Engineer: The target is a DUF6869 domain-containing protein from Sphingomonadaceae.

Target sequence: MDTSHEKIAADWIIYARSTRLSSDDEHERGWVLYELARSNPEVAWQVISKLVNSYAEADLFSDDETEAKAVLSNLAAGPFEELLAEHGPVFIERLEAAARQDRRLFWTLGCIWKNSMTDEIWSRVHAAAGRISR

Starting binder sequence: QKPLLSPEQREILKEVAEKAGFSVESDELPPKDDVNKPLQKLSDPEDYLKLKKLAVQVYTEYNEEANQ

Backbone model:
Amino acid sequence: MDTSHEKIAADWIIYARSTRLSSDDEHERGWVLYELARSNPEVAWQVISKLVNSYAEADLFSDDETEAKAVLSNLAAGPFEELLAEHGPVFIERLEAAARQDRRLFWTLGCIWKNSMTDEIWSRVHAAAGRISR
Amino acid sequence: QKPLLSPEQREILKEVAEKAGFSVESDELPPKDDVNKPLQKLSDPEDYLKLKKLAVQVYTEYNEEANQ
Repeated sequence: MDTSHEKIAADWIIYARSTRLSSDDEHERGWVLYELARSNPEVAWQVISKLVNSYAEADLFSDDETEAKAVLSNLAAGPFEELLAEHGPVFIERLEAAARQDRRLFWTLGCIWKNSMTDEIWSRVHAAAGRISR
Repeated sequence: QKPLLSPEQREILKEVAEKAGFSVESDELPPKDDVNKPLQKLSDPEDYLKLKKLAVQVYTEYNEEANQ
């Protein structure tokens, strides 16, 4: 149990649940995880996993706008995308295995943008998602 | 035929484009790279994060509507 990971995840939620312009304080909270995705990818992976596990499947697979959707879509098209762009080969097999076991990760992967991923990594992310973001 | 952007979605993307120094002239959803690449060139990485969040809102909403 790592209280710093809990703080980083909580700060991401405060930042990412807001749908319009963030305050400067909210923005700074979100930046930590972005930087970790580049500089300390194992911690970023653990925090990303914690965030995905913070929500129920029903919050993602409903027609309602939910905090889960805001937080996880911003996570996917933010630090998660950066993690895979910078370190994709390190995490792709873990990502594939986890997506087969967790519909919440499956949903989240569908929101990832390609960024600078190689075509191989992107193709595997896209296949693991099962749902294609247009 | 893909749905067009709503007026609100267009306004959000126009704001993102203006602040990031590019233009969005179509009523169609632009390819993600047409938005993401200019955002990644911003000199202040905190501006990238803020503007990316606005753009992500549009793409997430658009894709949920398209999946109805």

Analyst: All structures and binding changes here are computed predictions, not experimental observations.

Engineer: Can Ile12Phe + Lys53Glu in the binder be regarded as beneficial?

Analyst: No, it is predicted to be highly detrimental, and the starting design remains the parent. Ile12, in the binder's first helix, only grazes target Arg20. Lys53, in the third, hydrogen-bonds to the target's Ser22 and the backbone of Tyr15 and Ser18. The variant has no reliable placement. Glutamate cannot donate those bonds, a plausible cause, though the edits are not separated.

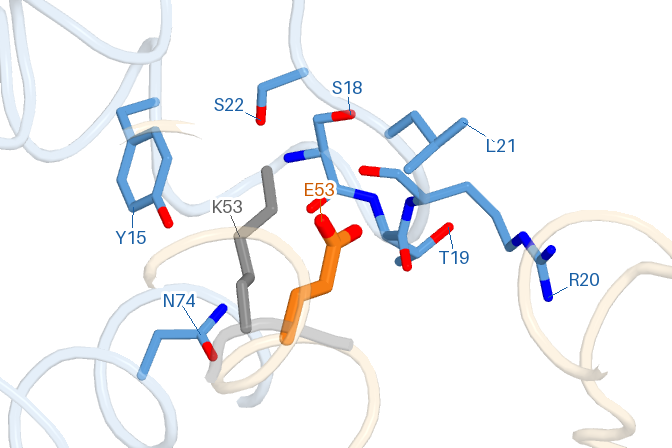
Lys53Glu, overlaid on the parent's pose near target Tyr15, Ser18 and Ser22, with the old side chain gray, the new one orange and target residues blue. Here and below, any dashes link polar atoms that lie close in one sampled model; some don't hold up in repeat predictions, and the text doesn't count them.

Engineer: Does Glu15Asp + Tyr48Ala + Tyr59Leu weaken or strengthen the binder's grip?

Analyst: It greatly weakens the predicted grip. Binder Glu15 hardly reaches target Leu21, but on the third helix, Tyr48 rests against target Tyr34 and Tyr59 against target Trp113. The variant cannot be placed with confidence. Removing both aromatic rings may cost too much buried surface.

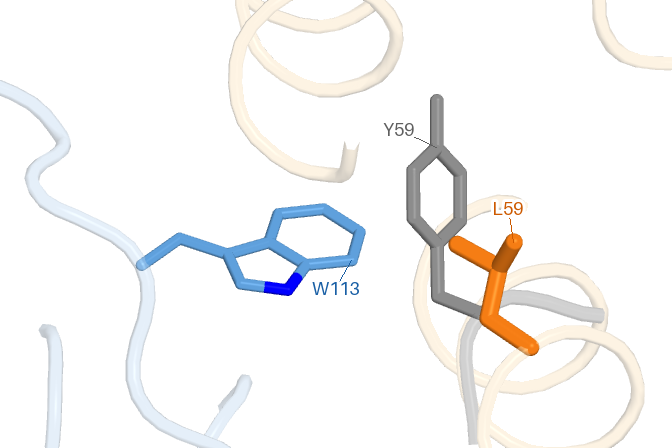
Tyr59Leu beside target Trp113.

Engineer: I need a binder at least as good as the parent. Does Glu15Lys + Val56Leu clear that bar?

Analyst: No, it is predicted to fall far short. Lys15 makes no lasting contact. Binder Val56 nestles among target Ser73, Asn74, Ala77 and Trp113, and leucine keeps all but Ser73. Binder Leu49, Leu54 and Thr60 also lose contacts, so the longer side chain may prop the helix away, although Lys15 could contribute.

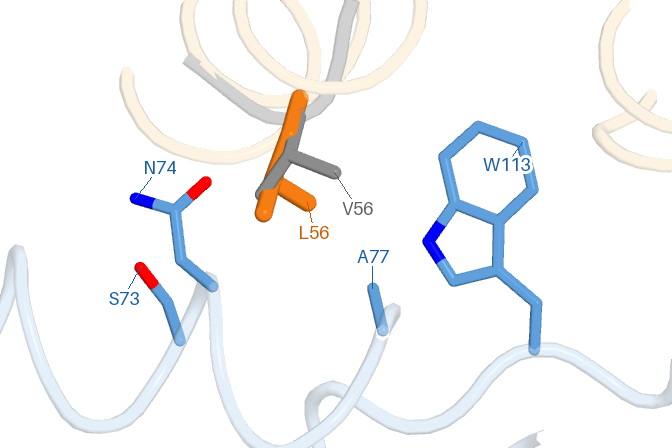
Val56Leu among target Ser73, Asn74, Ala77 and Trp113.

Engineer: Is Asn36Asp + Glu46His + Glu61Gln beneficial for engaging the target?

Analyst: Yes, it is predicted to be beneficial, and all three edits enter the parent. Binder Glu46 lies against target His27, close to the like charge of Glu28. Histidine removes that repulsion, hydrogen-bonds to His27 and reaches target Trp31. In the second helix, Asp36 stays against target Trp113 but trades a hydrogen bond to Glu81 for a like-charge approach. Position 61 has no steady contact either way. His46 seems the likeliest source of the gain, but this trial does not isolate it.

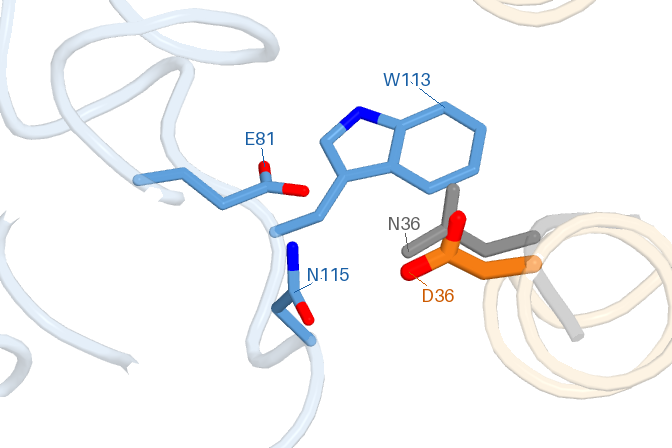
Asn36Asp near target Glu81, Trp113 and Asn115.

Engineer: Does Lys2Trp + His46Leu + Lys52Tyr loosen or tighten the grip?

Analyst: It loosens it sharply in the prediction, leaving no trustworthy pose. In the parent, Lys2 lies in a loop beside target Arg134. Lys52, on the third helix, forms a salt bridge with target Glu81, bonds to the Ala77 backbone and leans on Trp113. Tyrosine lacks the charge for that bridge, and leucine cannot make His46's hydrogen bond. Either loss could matter, as could tryptophan's bulk.

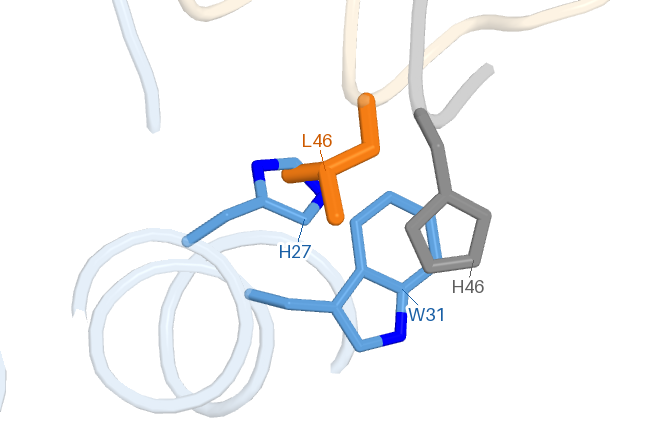
His46Leu, overlaid on the parent's pose beside target His27 and Trp31.

Engineer: Is Gln57Ser at least as good as the parent?

Analyst: Yes, it matches it in the prediction, though the parent stays unchanged. Binder Gln57, on the third helix, touches target Thr19 and hydrogen-bonds to its backbone. Serine keeps the contact without the bond, suggesting that the bond adds little.

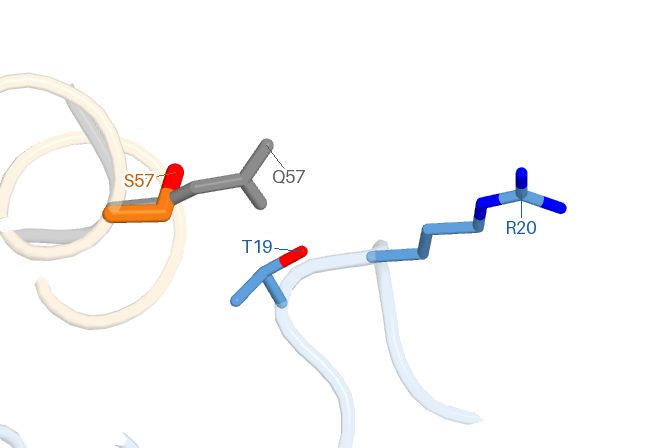
Gln57Ser next to target Thr19 and Arg20.

Engineer: Would you count Lys2Arg + Pro45Gly as beneficial?

Analyst: No, it is predicted to be inconsequential, and neither edit is kept. Arg2, like the lysine, puts a positive charge against target Arg134. Pro45, early in the binder's third helix, rests on target Trp31, which glycine only brushes. That ring contact appears dispensable, unless the edits offset each other.

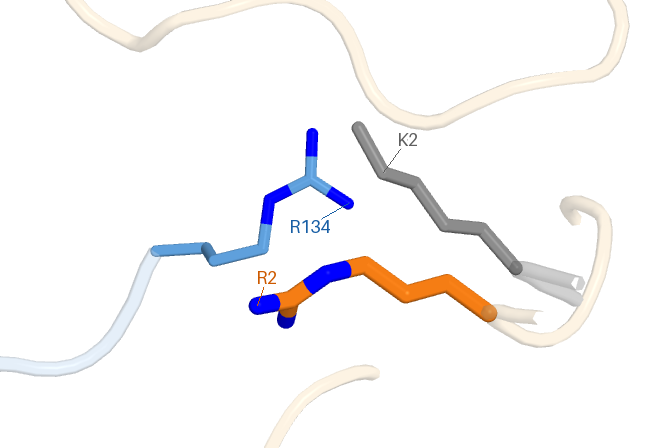
Lys2Arg alongside target Arg134.

Engineer: What does His46Asn do to the grip?

Analyst: It weakens the predicted grip. Asparagine still hydrogen-bonds to target His27 but loses Trp31. Elsewhere, binder Asn63 loses its bond to the target's Arg134 backbone, and gains such as a salt bridge from binder Lys50 to target Asp24 do not compensate. I infer that histidine's ring supplies useful surface as well as a hydrogen bond.

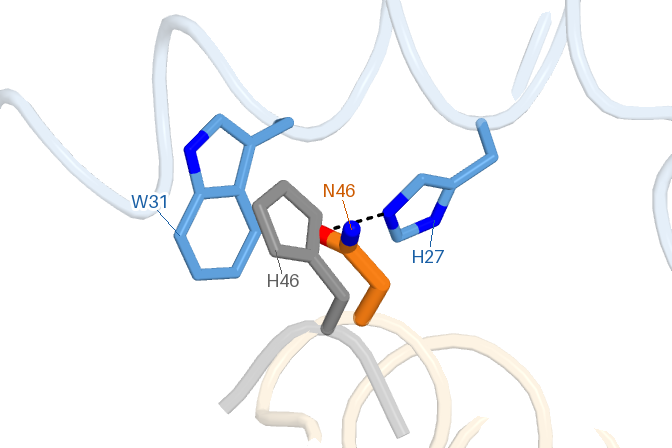
His46Asn with target His27 and Trp31.

Engineer: Does Glu8Phe + Tyr62Phe hold up against the parent?

Analyst: Yes, it is predicted to be about equal, so the parent stands. In the binder's first helix, Glu8 has no steady contact and Phe8 just skims target Arg20. Late in the third, Phe62 lacks the hydroxyl that bonds Tyr62 to target Arg134. That peripheral bond seems to be worth little.

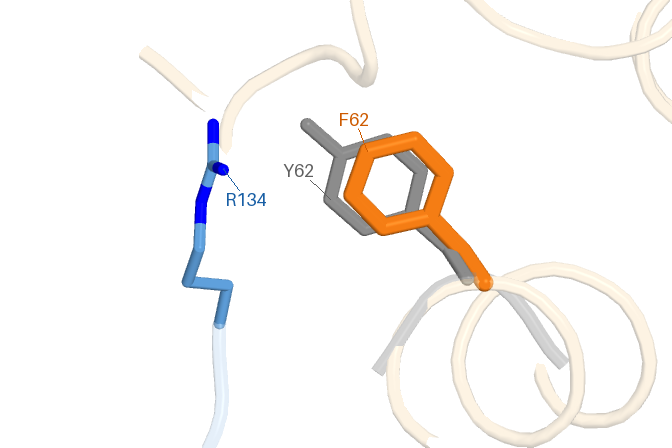
Tyr62Phe near target Arg134.

Engineer: Does Ala55Arg + Gln57Gly + Asn67Arg benefit engagement?

Analyst: No, it is predicted to be very harmful, with no dependable pose. All three sit on the binder's third helix, where Ala55 lightly touches target Trp113, Gln57 bonds to Thr19 and Asn67 grazes Arg131. Arginine could crowd Trp113 or repel Arg131. Since serine is tolerated at 57, any harm from glycine might come from destabilizing the helix.

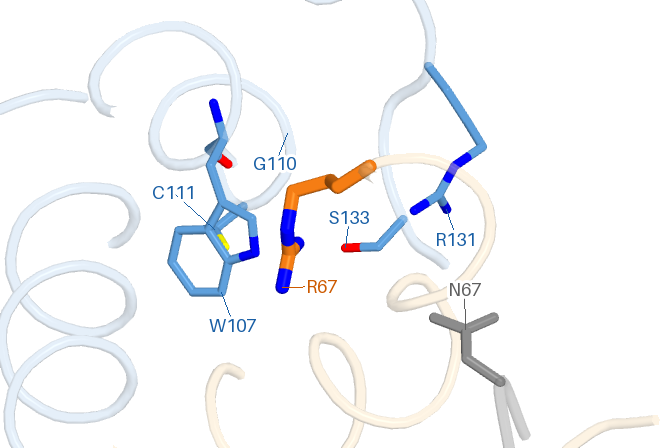
Asn67Arg, overlaid on the parent's pose near target Trp107, Arg131 and Ser133.

Engineer: Is the grip weaker or stronger with Val35Tyr + Gln57Glu + Asn63Thr?

Analyst: Weaker, as modelled. Tyr35, in the binder's second helix, touches target Trp113 as valine does. Glu57 swaps the bond to target Thr19 for one to Asn74. Thr63 loses Asn63's bonds to target Ser133 and the Arg134 backbone, while binder Lys32 and Tyr59 also give up contacts there. A looser hold on the target's tail may explain the decline, but no single edit can be blamed.

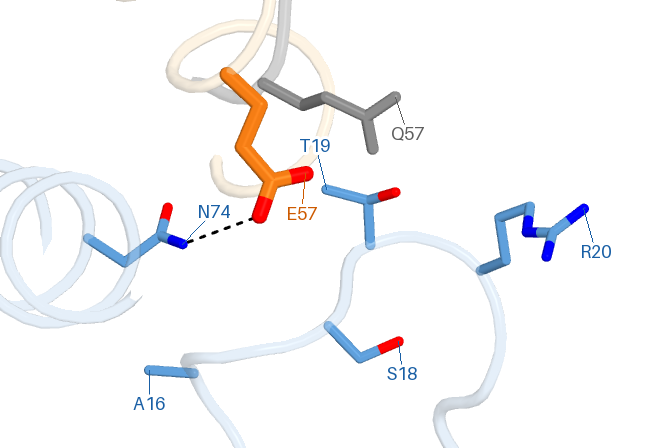
Gln57Glu near target Thr19 and Asn74.

Engineer: Does Glu64Thr meet the parent's standard?

Analyst: Yes, its predicted binding is about the same, and it is not carried forward. Glu64, near the binder's end, forms a salt bridge with target Lys69. Threonine only skims that area, while binder Gln68 picks up target Asp63. The bridge may contribute little, as is common for charge pairs exposed to water.

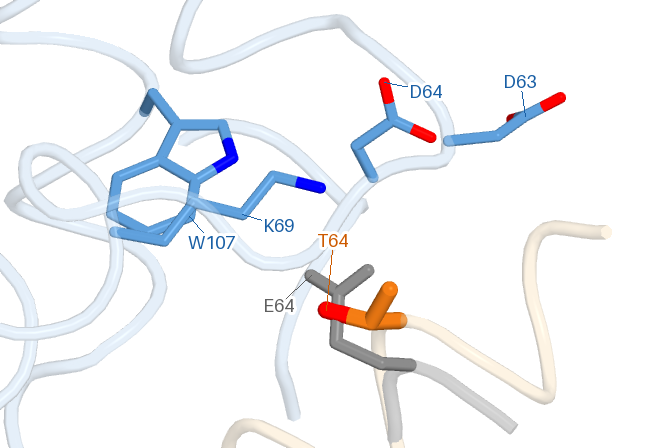
Glu64Thr near target Asp63, Asp64 and Lys69.

Engineer: Can Tyr48Phe be considered beneficial?

Analyst: Yes, it improves predicted binding and joins the parent. In the outgoing parent, binder Tyr48 hydrogen-bonds to target Asn115. Without the hydroxyl, the ring settles against target Trp31 and Tyr34, while binder His46 shifts from Trp31 toward Asp24. This aromatic patch seems to reward a nonpolar ring more than Asn115 rewards a hydrogen bond.

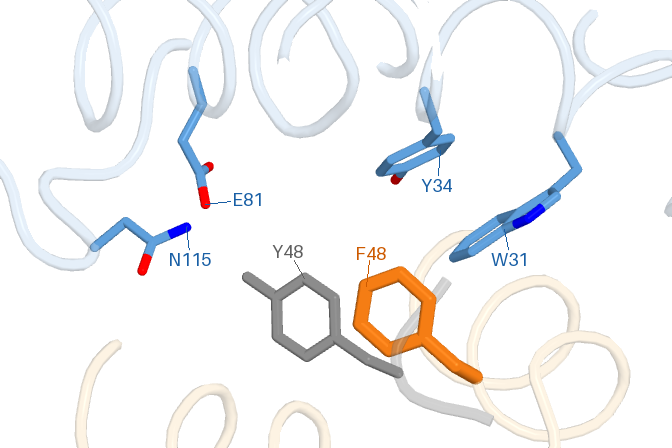
Tyr48Phe among target Trp31, Tyr34, Glu81 and Asn115.

Engineer: Which way does Gln57Ser + Thr60Val move the grip?

Analyst: It strengthens the predicted grip, and both edits pass into the parent. Ser57 keeps contact with target Thr19, while Val60, a turn further along, touches target Ser73 less than threonine does. Those contacts do not explain the gain. Elsewhere, binder Glu8 forms a salt bridge with target Arg20, Lys32 bonds to the Ile112 backbone and His46 bonds to Asp24, suggesting subtle reseating. Serine alone is neutral in an earlier parent, which hints at valine or the combination without settling it.

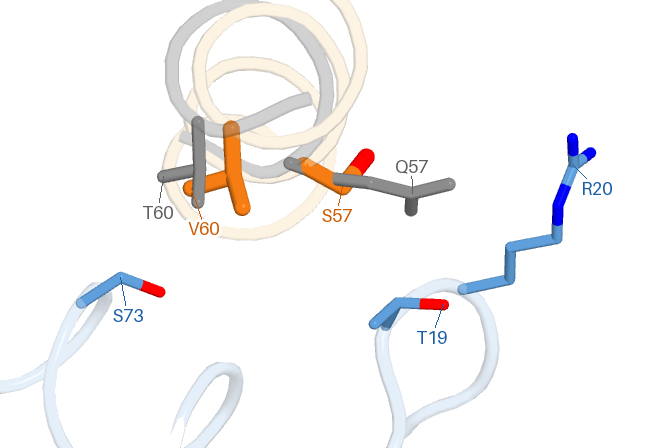
Gln57Ser + Thr60Val near target Thr19, Arg20 and Ser73.

Engineer: Does Pro45Glu at least equal the parent?

Analyst: No, it falls short in the prediction. Glutamate keeps proline's contact with target Trp31 and adds a hydrogen bond to it, but binder Lys2 and Leu29 lose touch with target Arg134. With glycine apparently tolerated here, the trouble may be burying a charge beside tryptophan more than losing proline.

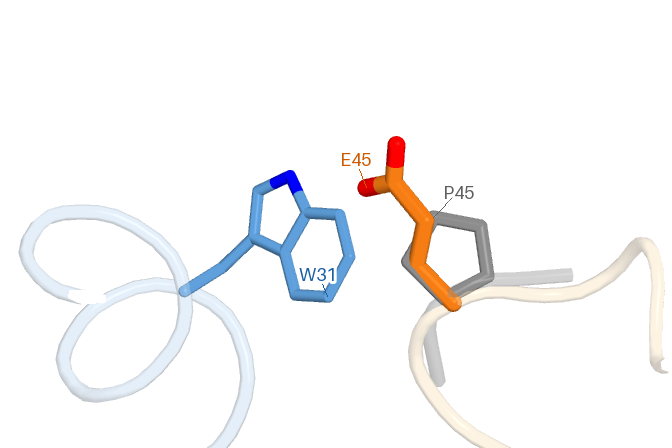
Pro45Glu against target Trp31.

Engineer: Is Lys32Ile + Pro45Glu + Leu49Ala of benefit?

Analyst: No, it is predicted to be detrimental, and the pose shifts. Ile32 keeps target Trp113 but loses lysine's backbone bonds to Ile112 and Ser133. Ala49 retains target Trp31 and Tyr34 but gives up leucine's contacts with Tyr15 and His27. Glu45 gains a salt bridge to target Arg38, which does not rescue the variant. Since Pro45Glu is unfavorable alone, the cost of the other edits is uncertain.

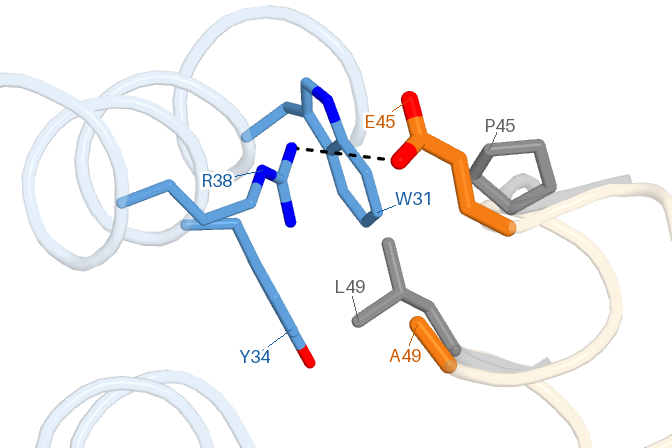
Leu49Ala and Pro45Glu near target Trp31, Tyr34 and Arg38, with the parent overlaid on the new pose.

Engineer: Which design is best overall?

Analyst: The one carrying Asn36Asp + Glu46His + Tyr48Phe + Gln57Ser + Thr60Val + Glu61Gln. It is predicted to bind far better than the start, with a confidently modelled interface.

Final binder sequence: QKPLLSPEQREILKEVAEKAGFSVESDELPPKDDVDKPLQKLSDPHDFLKLKKLAVSVYVQYNEEANQ

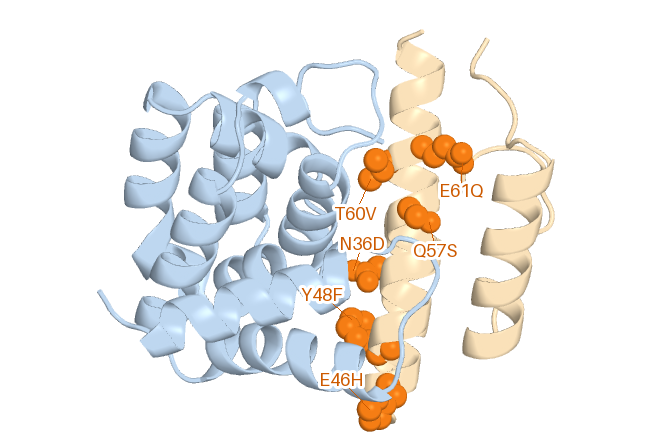
The whole final complex, with the target pale blue, the binder pale orange and side chains that differ from the start as orange spheres.

Engineer: What does this target want from a binder?

Analyst: The predictions favor a third helix that combines nonpolar packing with well-placed hydrogen bond donors. Single edits give the clearest evidence: histidine over asparagine at binder position 46, facing target Asp24 and His27, and phenylalanine over tyrosine at 48, against target Trp31 and Tyr34.

Combined edits suggest, less firmly, keeping binder Leu49 in that aromatic patch, Lys52 for target Glu81, Lys53 for the backbone around target Tyr15 and Ser18, and a compact Val56 by target Ala77. Binder Val35 and Tyr59 cover target Trp113, while Lys32 and Asn63 hold the target's tail. Ser57 and Val60 are favored as a pair, and the polar contacts at 62 and 64 look optional.

The predictions argue against glutamate at 45 and, more tentatively, against reversing the charge at 53, adding bulk at 55 or 56, or stripping the rings from 48 and 59.